Q: The target is a putative endodeoxyribonuclease from Luteolibacter.

Target sequence: MPSTFIAHVLPVGKPRMTQRDRWAKRPAVLRYRAFADHLRLCANAAGFTRERLKDVAVLDWVAYLPMPKSWPAKKRDAMRGQPHRQKPDRDNIDKGILDALFDDDCGVYAGNLVKRWDDGGGARLEITV

Starting minibinder: MSLEEVFELAKRRLKKLKKRELDPRFAHELKERLSALLGPDYQVFVALFEEDGDKFLVLIFIDRKSGERYVIRVRARKRGGKRYEMEIEMVRRR

The two are predicted to dock like this:
Amino acid sequence: MPSTFIAHVLPVGKPRMTQRDRWAKRPAVLRYRAFADHLRLCANAAGFTRERLKDVAVLDWVAYLPMPKSWPAKKRDAMRGQPHRQKPDRDNIDKGILDALFDDDCGVYAGNLVKRWDDGGGARLEITV
Amino acid sequence: MSLEEVFELAKRRLKKLKKRELDPRFAHELKERLSALLGPDYQVFVALFEEDGDKFLVLIFIDRKSGERYVIRVRARKRGGKRYEMEIEMVRRR
Repeated sequence: MPSTFIAHVLPVGKPRMTQRDRWAKRPAVLRYRAFADHLRLCANAAGFTRERLKDVAVLDWVAYLPMPKSWPAKKRDAMRGQPHRQKPDRDNIDKGILDALFDDDCGVYAGNLVKRWDDGGGARLEITV
Repeated sequence: MSLEEVFELAKRRLKKLKKRELDPRFAHELKERLSALLGPDYQVFVALFEEDGDKFLVLIFIDRKSGERYVIRVRARKRGGKRYEMEIEMVRRR
């Protein structure tokens, strides 16, 4: 039976990890690790614990991403809640969410993945399992 | 503002939700306001979920220096029409 939680965290795509990231912490890697920790914290607090998630086969999500501050008000109104067709890539966000929520995500075989511009509800992830 | 003061402020605002749905806009506004009041030494997270037809909001406060954390979990039960009854279910320190 599907269950949804919403975490008010900035969606971040998982960066490509290099051997150097083991010794030197790049800002993108630090930002991703903070995101992953915060998402896991929200999930646990909402009752979506590792135990509850262990048998999940389908994971859907909607990511709401902040609009650029440079956009004039007319553009912000037009794009509010609309499809987000820029970076970060959908697959990088998906990998980031899966790595944050699961020890082993190979059992997750399907899901609908959606990116949108902030619709007034703020930058967040809506996750259904 | 101290964490305890923010916690009491959050409780007061949550008690006023009888006339408002726990939705993403409210959660966003609450997170932004509490973050501004606490400043950079604290982190504020908000989550929403539904269970058995009830809506829940969870606030998480983390003191960056001490590692202390506080969690407030609020249930909104729909009582009829557009009205909700709010109940604070859980408060946890550390």

A: All structures and binding outcomes here are computed predictions, not experimental measurements.

Q: What does Ala47→Lys do in the binder's first strand?

A: It underperforms the starting design in silico by a wide margin. Alanine rests against target Cys42, whereas lysine meets target His8, with the binder in a different pose. A long, charged side chain probably fits poorly in alanine's place.

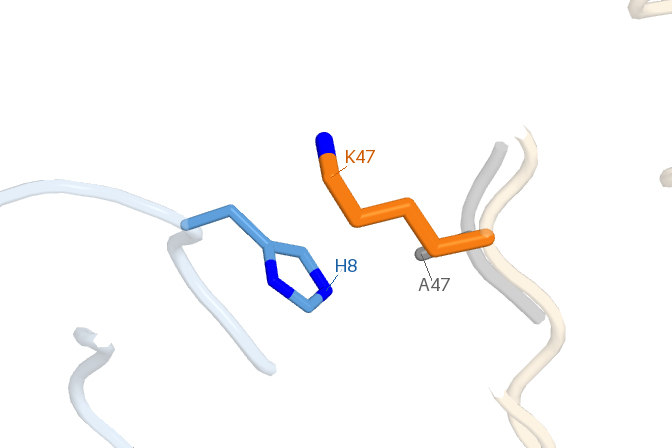
Ala47→Lys near target His8, with the old binder laid onto the new pose, the old side chain gray, the new orange and the target blue. Here and below, any dashes link polar atoms that lie close in one sampled model; the text goes by what most predictions agree on, which may be fewer bonds.

Q: What about Leu48→Met, next along that strand?

A: The variant ties with the start. Both residues lie against target Ile6 and form a backbone hydrogen bond with it, a bond that needs no particular side chain. Binder Lys31 loses its packing against target His8.

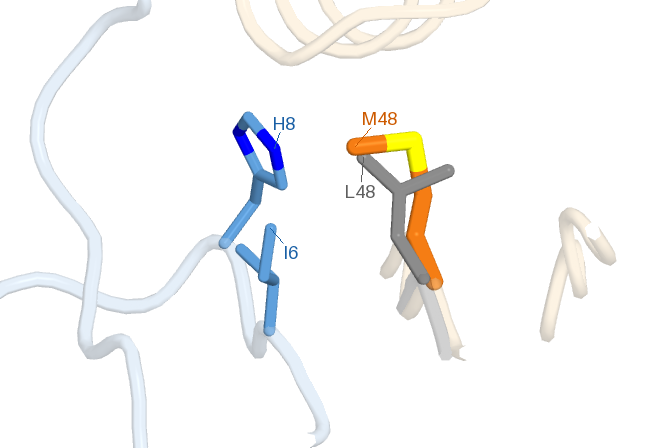
Leu48→Met with target Ile6 and His8.

Q: And Ile62→Val, in the second strand?

A: The result is level. Isoleucine only grazes target Leu41, as does the smaller valine.

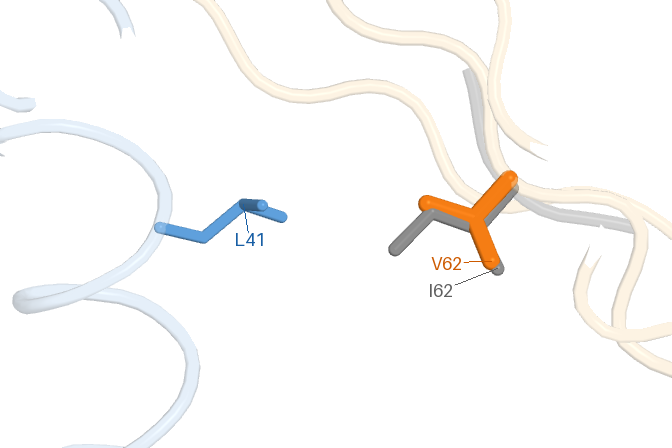
Ile62→Val with target Leu41.

Q: How does Leu48→Val fare?

A: It matches the start by the score. Valine keeps the backbone bond to target Ile6 but gives up the packing against it, while binder Val46 gains contact with target His8. The backbone pairing may matter more here than side-chain reach.

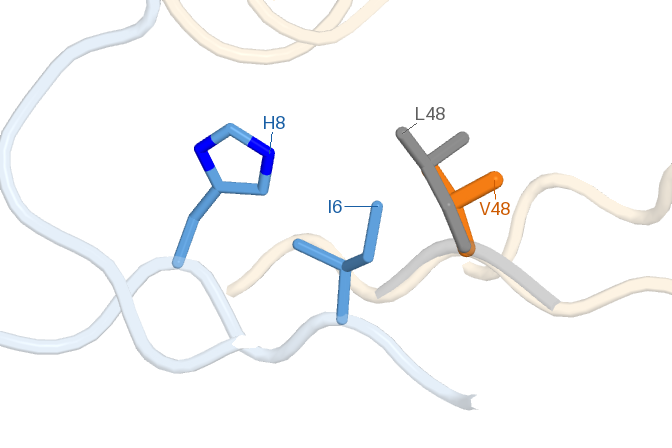
Leu48→Val with target Ile6 and His8.

Q: What follows from Glu50→Lys, in the first strand?

A: There is no appreciable change. Either residue merely brushes target Thr4, which may be why reversing the charge matters little. Binder Lys31 again loses its contact with target His8.

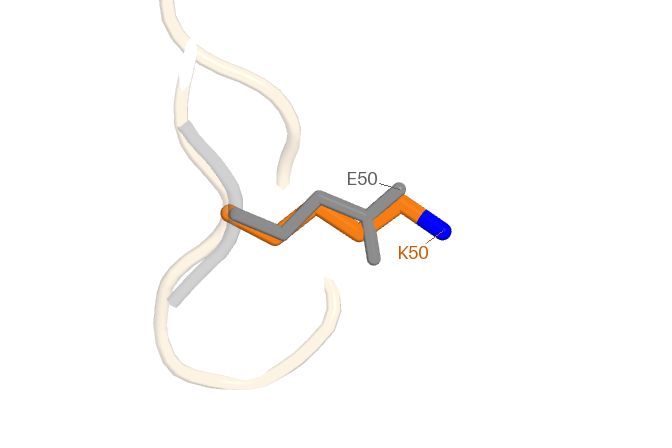
Glu50→Lys, with no target residue near enough to draw.

Q: How does Ala47→Tyr compare?

A: It is far inferior to the start by the score. Tyrosine keeps the contact with target Cys42 and adds target Ala45, while target His8 trades binder Lys31 for Val46. Despite that extra reach, the ring probably crowds the space between the binder's strand and the target's helix.

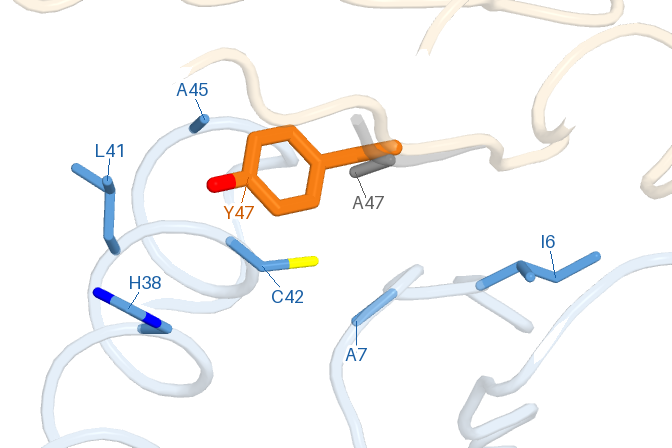
Ala47→Tyr among target Ile6, Ala7, His38, Leu41, Cys42 and Ala45.

Q: What about Lys15→Asp, in the first helix?

A: The outcome is essentially unchanged. Neither residue has a lasting contact with the target, and losing binder Lys31's packing against target His8 again carries no evident cost.

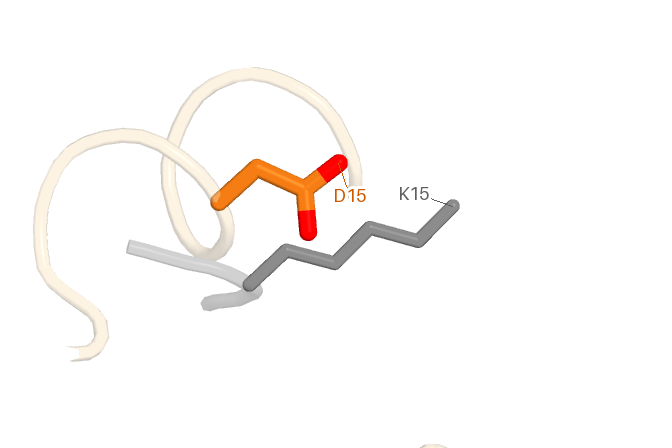
Lys15→Asp, with no target residue near enough to draw.

Q: And Val71→Ile, in the third strand?

A: It draws level with the start. Valine makes no consistent contact, and the longer isoleucine only just reaches target Ala45. Binder Lys31 once more loses its packing against target His8.

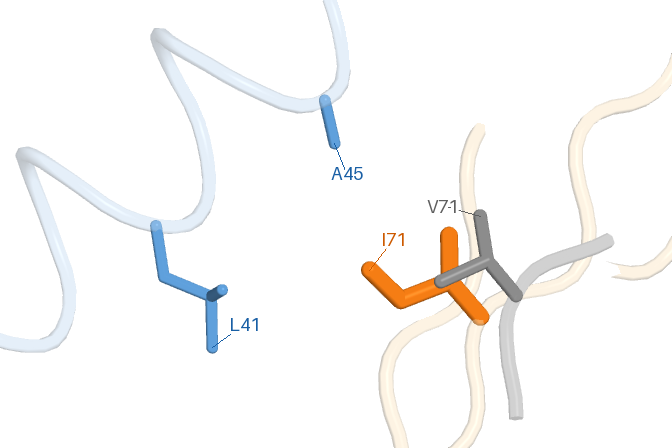
Val71→Ile with target Leu41 and Ala45.

Q: What does Ile62→Leu do?

A: It makes no real difference, so the start remains the running best. The faint touch on target Leu41 disappears, suggesting that this position contributes little to the interface.

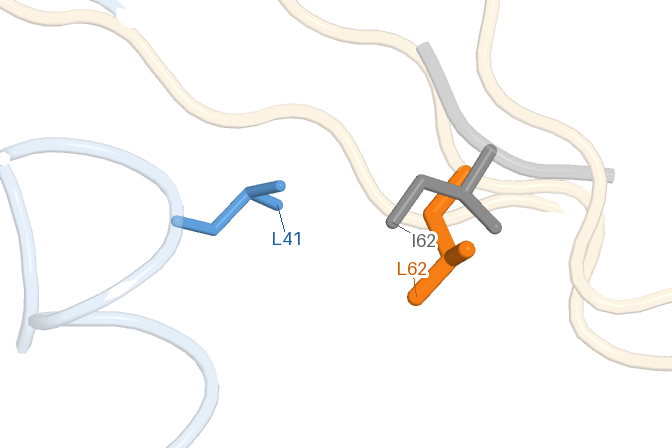
Ile62→Leu with target Leu41.

Q: How does Phe45→Leu fare, in the first strand?

A: It outperforms the start in silico and becomes the running best. Phenylalanine lies against target His38 and Leu41, and leucine reaches both plus Cys42. Binder Lys31 switches from packing against target His8 to hydrogen bonding with its backbone, and binder Gln43 gains packing against target His38. A smaller, nonaromatic side chain may settle more easily against this helix.

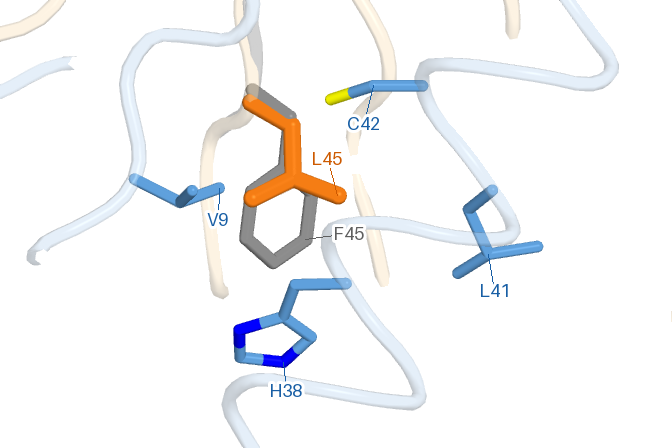
Phe45→Leu among target Val9, His38, Leu41 and Cys42.

Q: With Leu45 in place, what does Leu48→Met do?

A: It is on a par with the running best. As before, methionine preserves both leucine's packing against target Ile6 and the backbone bond.

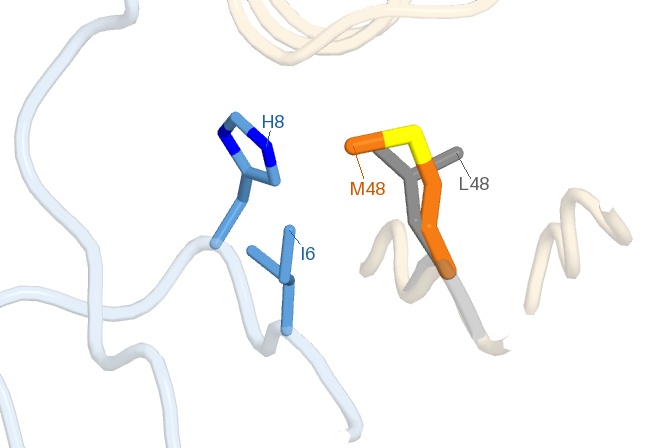
Leu48→Met with target Ile6 and His8.

Q: What about Lys31→Arg, in the second helix?

A: The two are comparable by the score. Arginine keeps the positive charge but only skims target His8, giving up lysine's hydrogen bond to its backbone, while binder Val46 gains contact with that histidine. The bond appears dispensable.

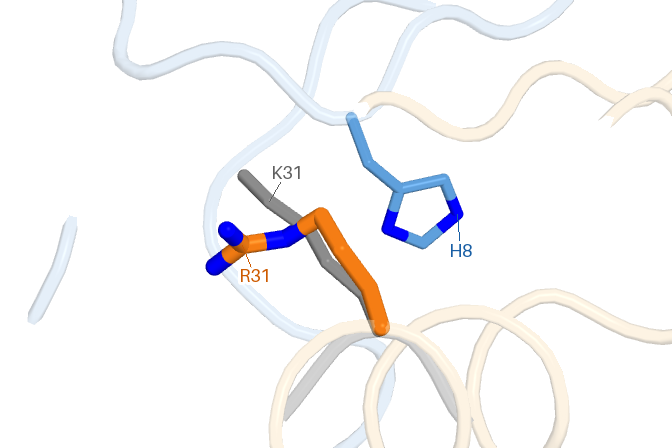
Lys31→Arg with target His8.

Q: And Leu45→Pro?

A: It holds even with the running best. Proline keeps target His38 but loses Leu41 and Cys42. Binder Gln43 gains a hydrogen bond to target His38, and Lys31 trades its bond with target His8 for packing, joined there by binder Val46. Leucine's advantage over phenylalanine may therefore owe more to shedding the aromatic ring than to touching Cys42.

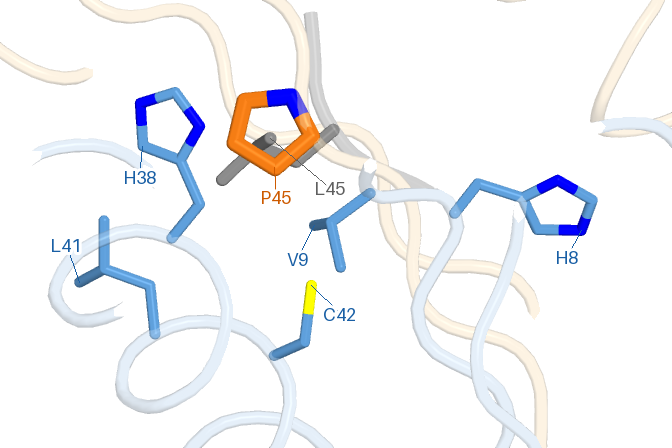
Leu45→Pro among target His8, Val9, His38, Leu41 and Cys42.

Q: What comes of Arg73→Gln, in the third strand?

A: The variant neither gains nor loses ground. Arginine has only a glancing contact with target Ala45, and the shorter, neutral glutamine has no persistent one.

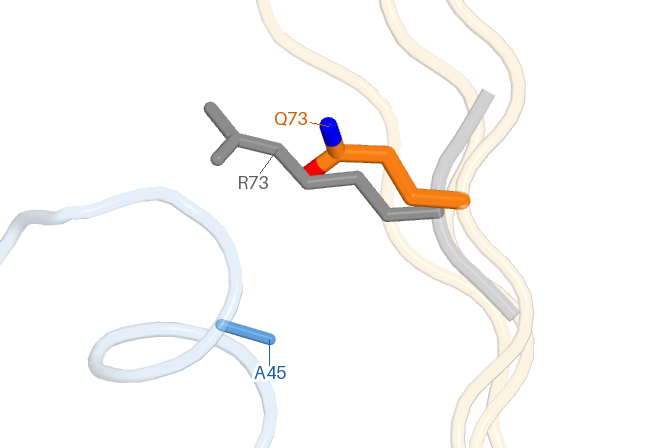
Arg73→Gln with target Ala45.

Q: How does Tyr70→Leu compare, in the same strand?

A: It is superior by the score and joins Leu45 in the running best. Neither tyrosine nor leucine holds a contact with the target, so the contacts at this position do not explain the gain. An effect on the binder's own fold is possible.

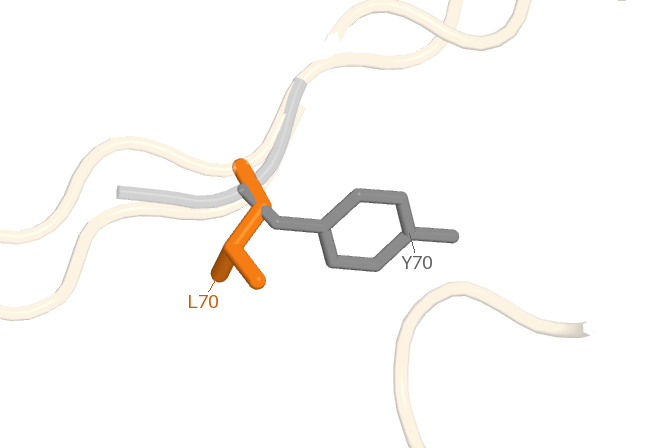
Tyr70→Leu, with no target residue near enough to draw.

Q: What does Ala47→Val do?

A: It ties with the running best. Valine rests against target Cys42 as alanine does, though binder Arg73 loses a hydrogen bond that it makes to the backbone of target Ala45 in the running best. The site seems to admit a compact branched side chain, unlike the larger lysine or tyrosine.

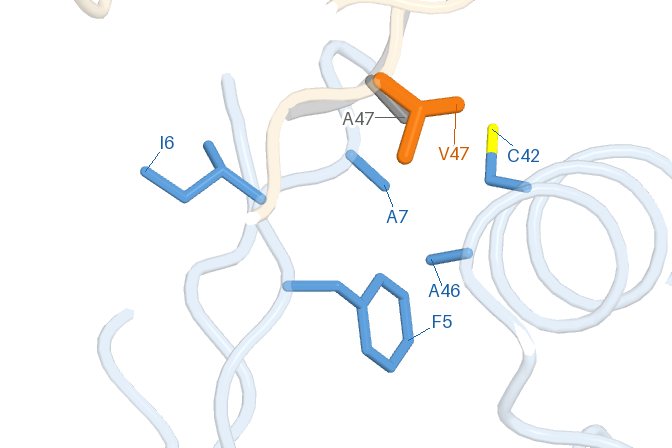
Ala47→Val among target Phe5, Ile6, Ala7, Cys42 and Ala46.

Q: Which design is the overall best?

A: The one carrying Phe45→Leu + Tyr70→Leu, which outperforms the start in silico and has a confidently predicted interface.

Final minibinder: MSLEEVFELAKRRLKKLKKRELDPRFAHELKERLSALLGPDYQVLVALFEEDGDKFLVLIFIDRKSGERLVIRVRARKRGGKRYEMEIEMVRRR

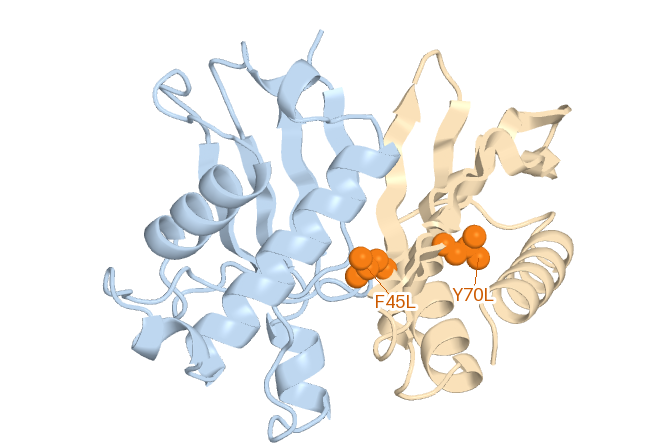
The whole final complex, with the target pale blue, the binder pale orange and the replaced side chains, Leu45 and Leu70, as orange spheres.

Q: What does this target want from a binder?

A: The predictions favor a strand that pairs with the target's own, through backbone bonds from binder Val46 to target His8 and from binder Leu48 to target Ile6. Leucine, methionine and valine all serve at position 48.

Beside that pairing, mostly nonpolar side chains cover the target's helix. Binder Leu45 meets His38, Leu41 and Cys42, Ala47 meets Cys42, Val58 meets Ala45, and Ile60 and Arg69 meet Leu41, while Phe49 spans target Phe5 and Ala46. The binder's second helix adds Ala27 and Lys31 at target His8, and Pro24, Arg25 and His28 along target Gly120 to Gly122 and Arg124. Many of these positions go unvaried, so their preferences remain open.

Among those varied, the predictions favor leucine or proline over phenylalanine at binder position 45, and leucine over tyrosine at 70, away from the interface. Positions 15, 31, 50, 62, 71 and 73 tolerate the replacements tried. Above all, the predictions favor a small side chain at 47, alanine or valine, and avoiding long or bulky ones such as lysine and tyrosine opposite target Cys42.